Target, an HTH marR-type domain-containing protein (possibly just one domain of it): MVCFGVYSASHAFTQAYRRVLAPWKLTYPQYLVIVALGEQEPRSVKELGEELFLDSGTLSPLIRRLEARGVVSRSRSPHDERVVEVALTDDGRALRSELSVVGAEIARCTGLTEEKARMLLDVVHDLNRVMRTTDEAIAS

Starting nanobody: QVQLVESGGALVQPGGSLRLSCAASGFTVSDYPMRWYRQAPGKEREWVAGMPLNEKFISYEDSVKGRFTISRDDARNTVYLQMNSLKPEDTAVYYCNVELEGSYWGQGTQVTVSS

The predicted pose of the binder on its target:
């Protein structure tokens, strides 16, 4: 029952992140956007969507809410006005730094050892790579 | 052993104020984000306020913003919730919460806002 196991585990992680992220009033997707921008900014909405596996219909409202909180800013690309770029504000970078504790809290909540987390990540990366190749072949 | 004990709940008239306390033992409150939740009869438990590590990022549920204030006393290892301008819809059992190797909750303290 691998598919149900993955579905069930995903729901459990979402619930754990909901509890852990509550002090910052952040959803898991909002947290992922902040983390991704902390790795590299600015990023186009398209680039964020590709990394996070979210379409623009899901991502744009999420980014608007983060902008309203002063966490991110949006601007049009100087090279193409049709492209919206997203960057952390100074408050957003301070928030990203504070969120560094989230990983430790999730590890404690899940009970995953470093070894088990590595094994799980390897399997999940392989699954995503295969499924992404299949989706691209269908779309082309 | 991790333990959270809430106190300060009472019957109060609309417009009144209460201060709730969450005394913690088994961990240091300044090292972990702390949370207040509430649960009204027949409803799901809802998040009310968060005390993260940096006080700059303290946050509140929209319906309590401006009326409730979360604070922390490191010397007493205690988190507070100051509740002002109380309304009947604030009637609930209030819980504090910390996430460590599991989710830890206090026993709750009853707040009743009624004329």
């Amino acid at each position: 029952m691998v598919c149900f196991g993955v579905y069930s585990a995903s729901h459990a992680f979402t619930q754990a992140y909901r509890r852990v992220l509550a002090p910052w009033k952040l959803t898991y997707p909002q947290y992922l956007v902040i983390v991704a921008l902390g790795e590299q900014e600015p990023r186009s909405v398209k680039e964020l969507g590709e990394e996070l596996f979210l379409d623009s219909g899901t991502l744009s409202p999420l980014i608007r809410r983060l902008e309203a909180r002063g966490v991110v800013s949006r601007s049009r690309s100087p090279h193409d006005e049709r492209v919206v770029e997203v960057a952390l504000t100074d408050d957003g970078r301070a928030l990203r730094s504070e969120l560094s504790v989230v990983g430790a809290e999730i590890a404690r909540c899940t009970g995953l050892t470093e070894e088990k987390a590595r094994m799980l990540l390897d399997v999940v990366h392989d699954l995503n790579r295969v499924m992404r190749t299949t989706d691209e072949a269908i779309a082309s | 052993q991790v333990q959270l004990v809430e106190s300060g709940g009472a019957l109060v008239q609309p417009g009144g104020s209460l201060r709730l306390s969450c005394a913690a033992s088994g961990f240091t409150v300044s090292d972990y984000p702390m949370r207040w939740y509430r649960q009204a009869p027949g409803k799901e438990r809802e998040w009310v306020a968060g005390m993260p590590l940096n006080e700059k990022f303290i946050s509140y549920e929209d319906s309590v913003k401006g009326r409730f204030t979360i604070s922390r006393d490191d010397a007493r290892n205690t988190v507070y919730l100051q509740m002002n301008s109380l309304k009947p819809e604030d009637t609930a059992v209030y819980y504090c919460n910390v996430e460590l190797e599991g989710s830890y909750w206090g026993q709750g303290t009853q707040v009743t806002v009624s004329s």

The site was a mostly helical stretch of the target's surface. It included Arg19, Val20, Ala22, Pro23, Trp24 and the loop residue Lys25, along with Arg69, Val71 and a run from Asp91 through Leu95, Glu98, Val101 and Glu105 to Arg108 and Cys109. All structures and binding effects here were computed, not measured. Numbering is sequential along each chain and follows no antibody scheme. Each round mutated the incumbent, the best nanobody so far, and was compared with it.

Round 1 tried Phe57Trp in CDR2. The starting design could not be placed reliably on the target, so Phe57 had no identifiable partners. The variant ranked about the same and was not kept. Its placement was just as uncertain, suggesting that a larger aromatic ring alone could not anchor it.

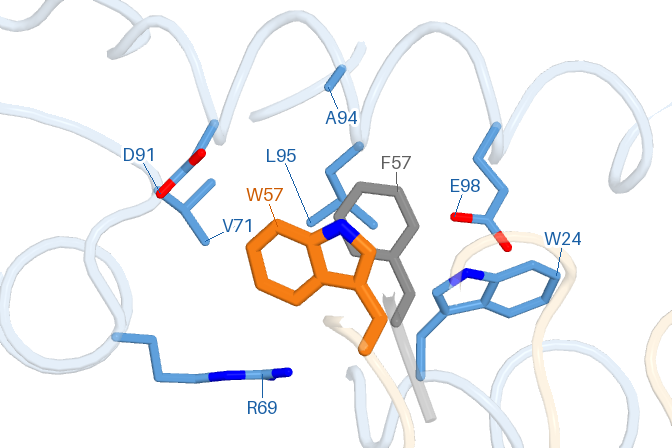
Phe57Trp with target Trp24, Val71, Asp91 and Leu95, showing the old side chain in gray, the new one in orange and the target's residues in blue. The close-ups each come from a single predicted structure, whose polar contacts are dashed; a bond that most other predictions lack is treated as absent in the text.

Round 2 paired Pro33Asp in CDR1 with Ser103Ala in CDR3, two more positions without established contacts. The result was a poorer predicted binder. It had no dependable pose either, so contacts could not explain the drop.

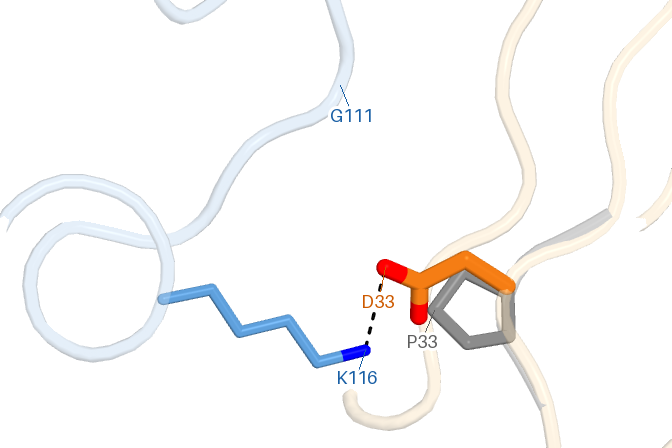
Pro33Asp with target Gly111 and Lys116, the old binder overlaid on the new pose.

In round 3, Pro52Phe in CDR2 came with Leu100Ser in CDR3, again with no known partners for the old residues. This design ranked lower and remained unsettled on the target. One mutation added bulk and the other removed it, and their effects could not be separated.

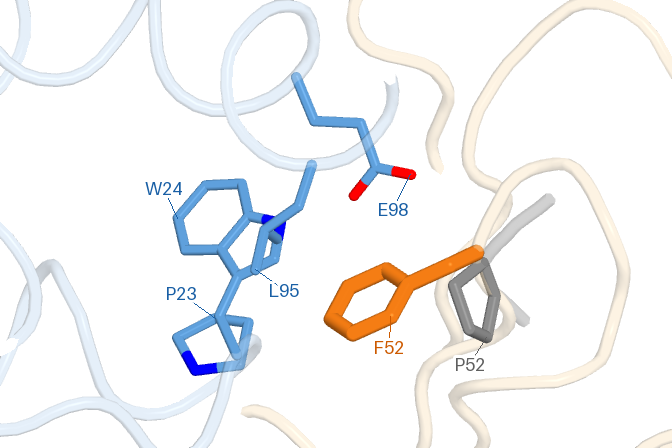
Pro52Phe with target Pro23, Trp24, Leu95 and Glu98, the old binder overlaid on the new pose.

Round 4 tested Pro52Arg alone, exchanging that same proline for a long, positively charged side chain. It ranked below the starting design. No trustworthy interface emerged, though proline restricts the backbone and its removal may have loosened the loop.

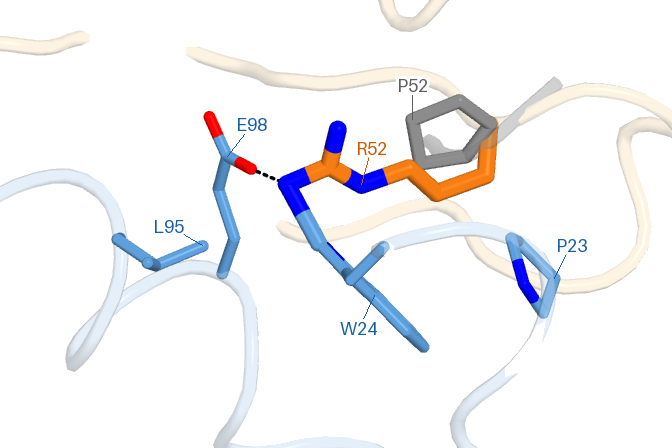
Pro52Arg with target Pro23, Trp24, Leu95 and Glu98.

Round 5 combined Asn54Ser with Phe57Trp, both at CDR2 positions still lacking defined contacts. The pair made a better predicted binder and became the incumbent. Now there was a pose to read. Ser54 hydrogen-bonded to the target's Glu98 through both backbone and side chain, while Trp57 lay against the target's Trp24, Val71, Asp91 and Leu95, a largely nonpolar patch suited to a broad ring. Since tryptophan alone had made no difference, serine evidently mattered, perhaps by letting the loop sit closer. Whether it would have helped without the tryptophan was not tested.

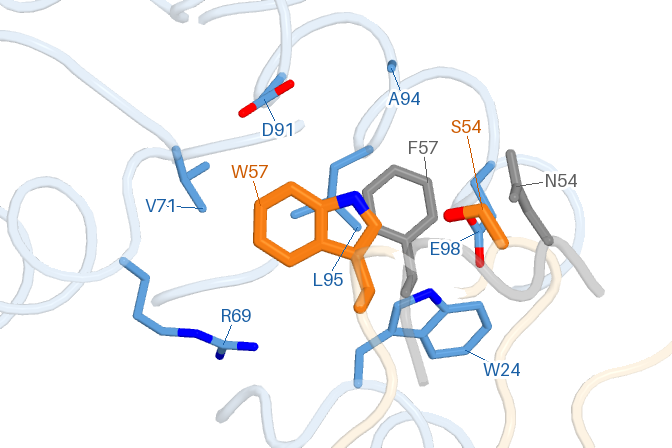
Phe57Trp and Asn54Ser with target Trp24, Val71, Asp91, Leu95 and Glu98.

Round 6 introduced Leu53His. The leucine rested on the target's Glu98 and hydrogen-bonded to it through the backbone. With histidine, the design ranked far lower and could no longer be placed with confidence. A flat, polar ring may have fitted poorly where leucine covered the glutamate's hydrocarbon stem.

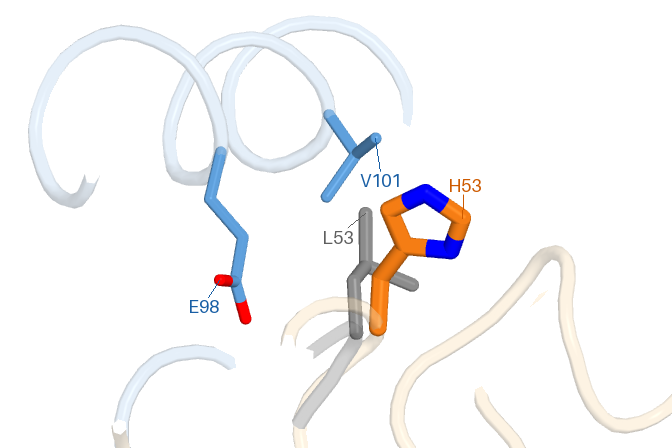
Leu53His with target Glu98 and Val101, the variant overlaid on the earlier design's pose.

Pro33Ile and Ser59Tyr made up round 7. Pro33 nestled against the target's Pro23, Trp24 and Val101, while Ser59 in CDR2 hydrogen-bonded to the backbone of that Pro23 and leaned on the target's Lys25. The variant was a much poorer predicted binder, with no reliable pose. Both mutations enlarged a small residue in close contact, so either could have crowded the interface.

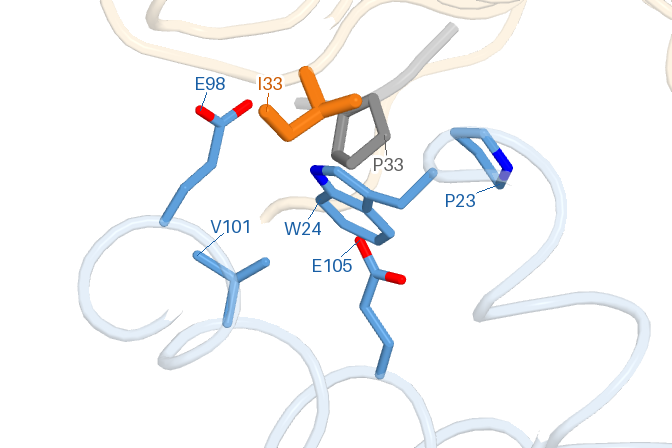
Pro33Ile with target Pro23, Trp24 and Val101.

Round 8 brought Ser59Gln and Leu100Asp. Ser59 held its hydrogen bond to the target backbone, whereas Leu100 only grazed the target's Arg108. The design ranked far lower, and its position became uncertain. Glutamine may have been too long to reproduce serine's bond, or aspartate may have been repelled by the target's nearby Glu105.

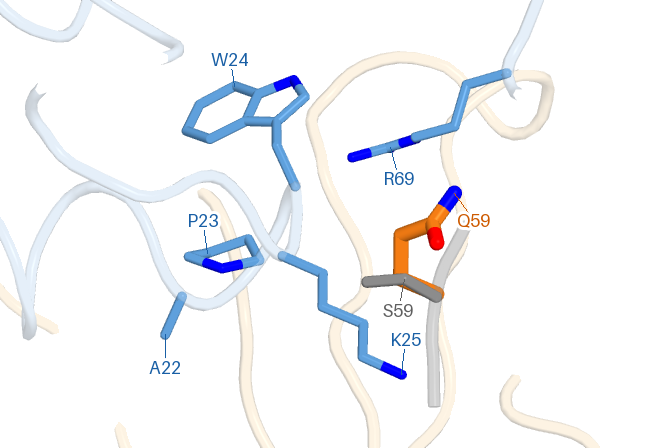
Ser59Gln with target Ala22, Pro23, Trp24 and Lys25.

Round 9 applied Pro52Arg to the incumbent, in which Pro52 sat against the target's Pro23 and Trp24. The variant fell far down the ranking and lost its defined pose. A compact nonpolar ring suits those two neighbors, and a long charged chain was probably hard to accommodate.

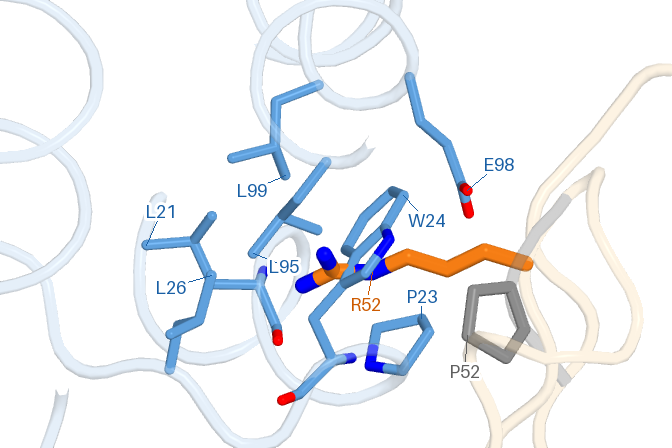
Pro52Arg with target Pro23, Trp24, Leu95 and Glu98, the variant overlaid on the earlier design's pose.

Round 10 put a smaller, neutral residue at the same contact with Pro52Asn. This too was a much poorer predicted binder with no dependable placement. Size and charge therefore seemed an incomplete explanation, and proline's particular shape or its hold on the backbone probably counted.

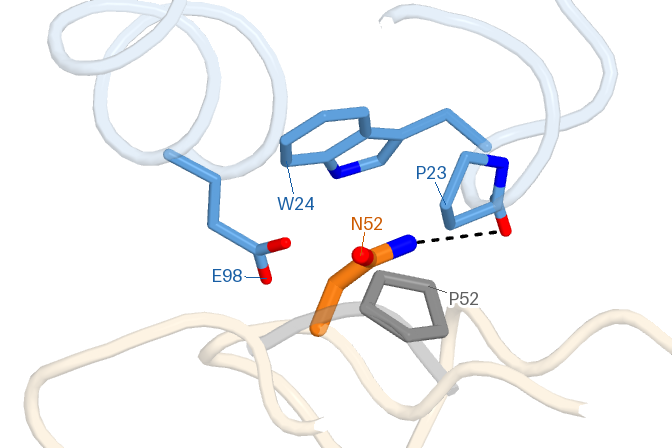
Pro52Asn with target Pro23, Trp24 and Glu98.

In round 11, Pro33Ile was joined by Glu101Trp in CDR3. Pro33 lay on the target's Pro23, Trp24 and Val101, and the binder's Glu101 just brushed the target's Arg108. The combination ranked far lower, leaving no interface to interpret. Both designs with Ile33 had now fared badly, but each carried a second mutation that could have been responsible.

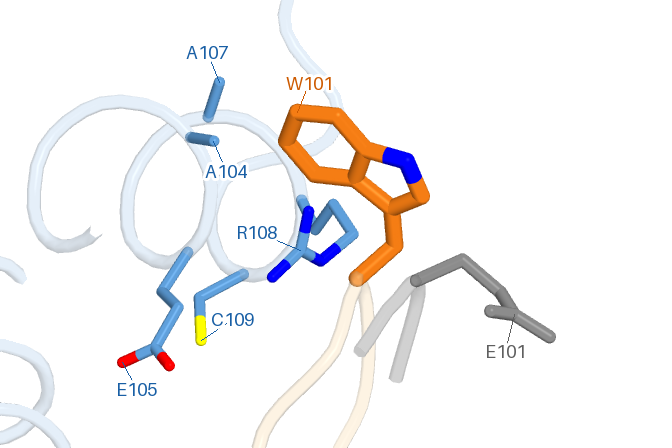
Glu101Trp with target Glu105, Arg108 and Cys109, the variant overlaid on the earlier design's pose.

Round 12 coupled Pro52Ile with Ser54Asp, changing the proline beside the target's Pro23 and Trp24 and the serine bonded to its Glu98. The outcome was a far poorer predicted binder whose pose was unresolved. Isoleucine kept the nonpolar character but lacked the ring, and aspartate would have put one negative charge next to another. Either was a plausible cause.

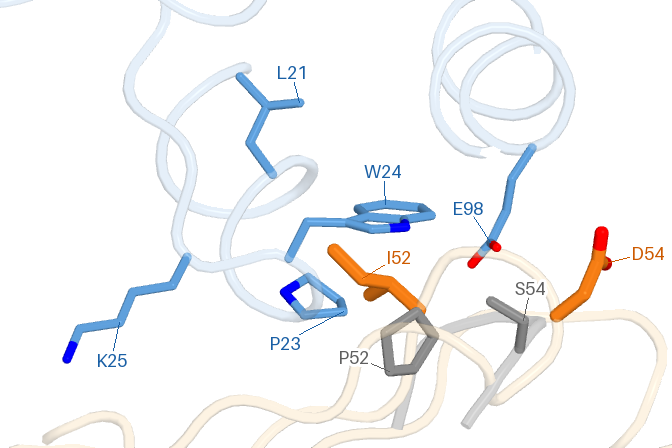
Pro52Ile and Ser54Asp with target Pro23, Trp24 and Glu98, the variant overlaid on the earlier design's pose.

Round 13 made the single mutation Leu53Thr at the residue resting on the target's Glu98. It ranked far below the incumbent and did not dock convincingly. Threonine has the same backbone groups to offer, so the loss, like that with histidine, pointed to the shape and nonpolar surface of leucine's side chain.

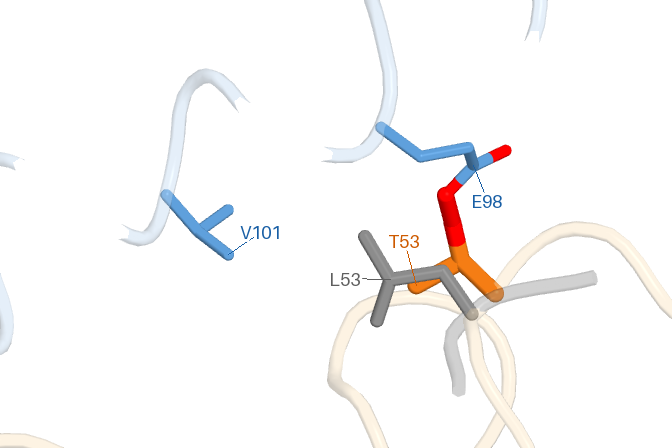
Leu53Thr with target Glu98 and Val101.

Round 14 tried Leu53Arg with Glu101Asp, altering the leucine on the target's Glu98 and shortening the glutamate that skimmed its Arg108. The design was a much poorer predicted binder, again without a settled pose. Arginine might in principle pair with Glu98, but no such benefit showed. Losing leucine would fit the earlier results, although the aspartate could have contributed.

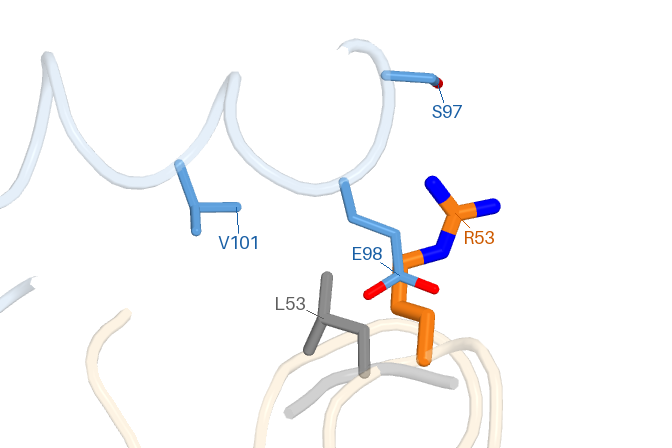
Leu53Arg with target Ser97, Glu98 and Val101.

Round 15 tested Glu101Tyr by itself, replacing the binder residue that made only glancing contact with the target's Arg108. The variant ranked far lower and had no credible pose. So slight a contact hardly explained so large a loss. Perhaps the bulky ring obstructed the approach of CDR3.

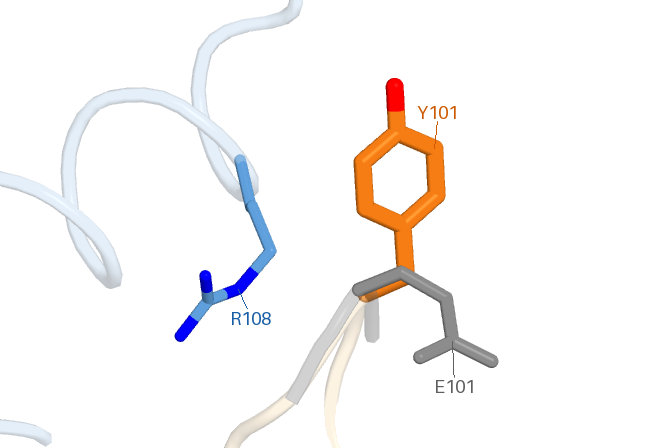
Glu101Tyr with target Arg108.

Round 16 combined Ile58Lys in CDR2 with Glu101Gly. Ile58 had no consistent target partner, and Glu101 had only its light touch on the target's Arg108. This design ranked higher and took over as incumbent. Lys58 made marginal contact with the target's Pro23, while the backbone of Gly101 hydrogen-bonded to the target's Glu105. Removing a side chain, and a negative charge with it, may have let CDR3 approach that glutamate. Neither mutation was tested alone, so the credit stayed shared.

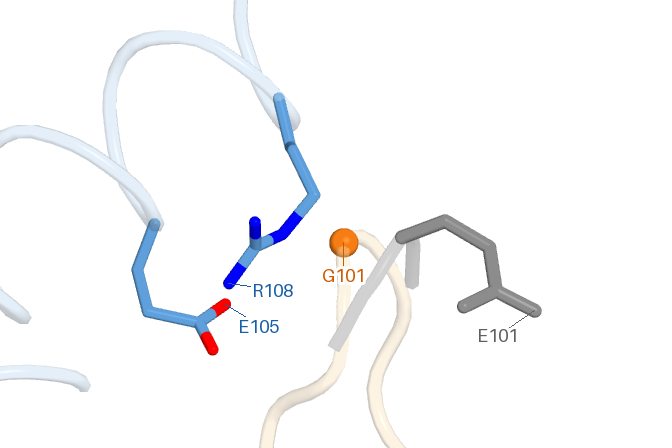
Glu101Gly with target Glu105 and Arg108.

Round 17 made the neighboring mutations Leu100Ile and Gly101Leu. Leu100 lightly touched the target's Glu105 and Arg108, and Gly101 supplied the backbone bond to Glu105. The result was a poorer predicted binder. Ile100 had no lasting contact, and Leu101 lay against Arg108 without the hydrogen bond. The added packing apparently did not make up for what was lost, though either mutation could have shifted the loop.

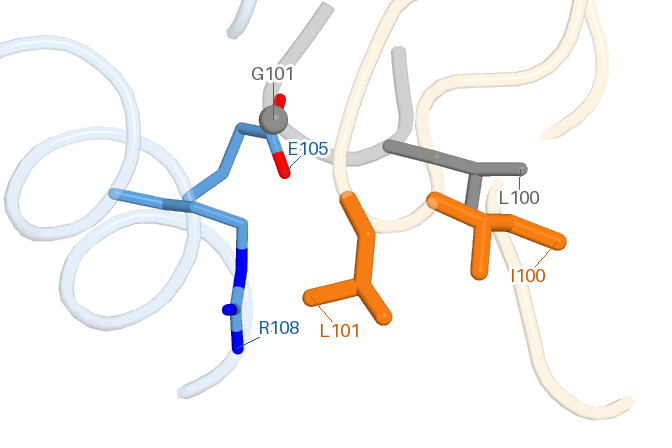
Gly101Leu and Leu100Ile with target Glu105 and Arg108.

Round 18 introduced Tyr32Asn in CDR1, where the tyrosine made only a fleeting contact with the target's Arg108. The variant was a far better predicted binder and became the incumbent. Asn32 had no steady target partner, and the side chain of the binder's Ser54 even lost its hydrogen bond to the target's Glu98, although the backbone bond remained. The contacts did not explain the gain. Removing a large ring may have helped the loops settle.

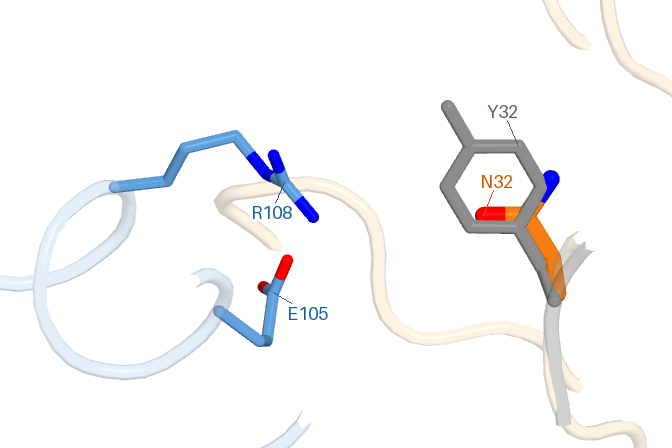
Tyr32Asn with target Glu105 and Arg108.

That design was the best overall, carrying Tyr32Asn, Asn54Ser, Phe57Trp, Ile58Lys and Glu101Gly. It ranked far higher than the starting nanobody, and its interface was predicted with confidence.

Final nanobody: QVQLVESGGALVQPGGSLRLSCAASGFTVSDNPMRWYRQAPGKEREWVAGMPLSEKWKSYEDSVKGRFTISRDDARNTVYLQMNSLKPEDTAVYYCNVELGGSYWGQGTQVTVSS

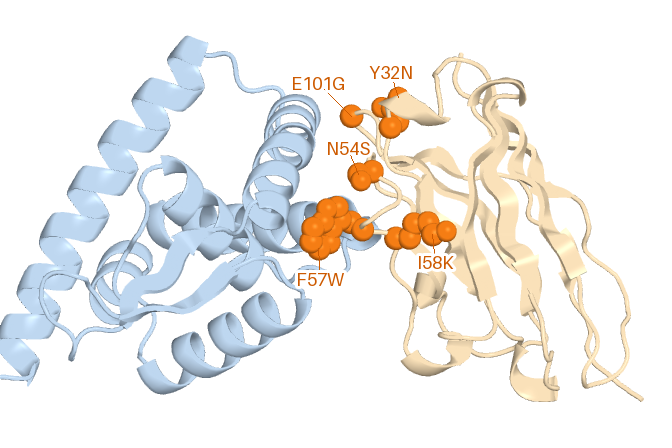
The final complex, with the target in pale blue, the binder in pale orange and the side chains that differ from the start as orange spheres.

For this target, the predictions favored a close nonpolar fit around its Pro23 and Trp24. The binder's Pro33 and Pro52 lay against both, and its Trp57 covered the patch running from Trp24 to Val71, Asp91 and Leu95. The binder's Leu53 rested on the target's Glu98 and Val101, with the backbones of Leu53 and Ser54 bonded to that glutamate. Small residues suited the other close approaches, with the binder's Ser59 reaching the backbone of the target's Pro23 and its Gly101 offering a backbone bond to Glu105.

Several unmutated binder residues completed the modelled interface, though their importance was never tested. Arg35 hydrogen-bonded to the backbone of the target's Arg19 and Val20, Trp47 lay against its Ala22 and Lys25, and the backbone of Tyr60 bonded to that lysine. The binder's Lys56, Asp62 and Glu99 formed salt bridges with the target's Asp91, Lys25 and Arg19 respectively, although Glu99 also sat near the like charge of the target's Glu105.

The predictions argued most clearly against replacing the binder's Pro52 or Leu53, or putting a large aromatic residue at its position 101. Changing Pro33 or enlarging Ser59 also went badly, though only ever alongside other mutations. What they favored was keeping those snug contacts intact, with a broad aromatic at binder position 57, serine at 54 and 59, glycine at 101, and a small polar asparagine in place of tyrosine at 32.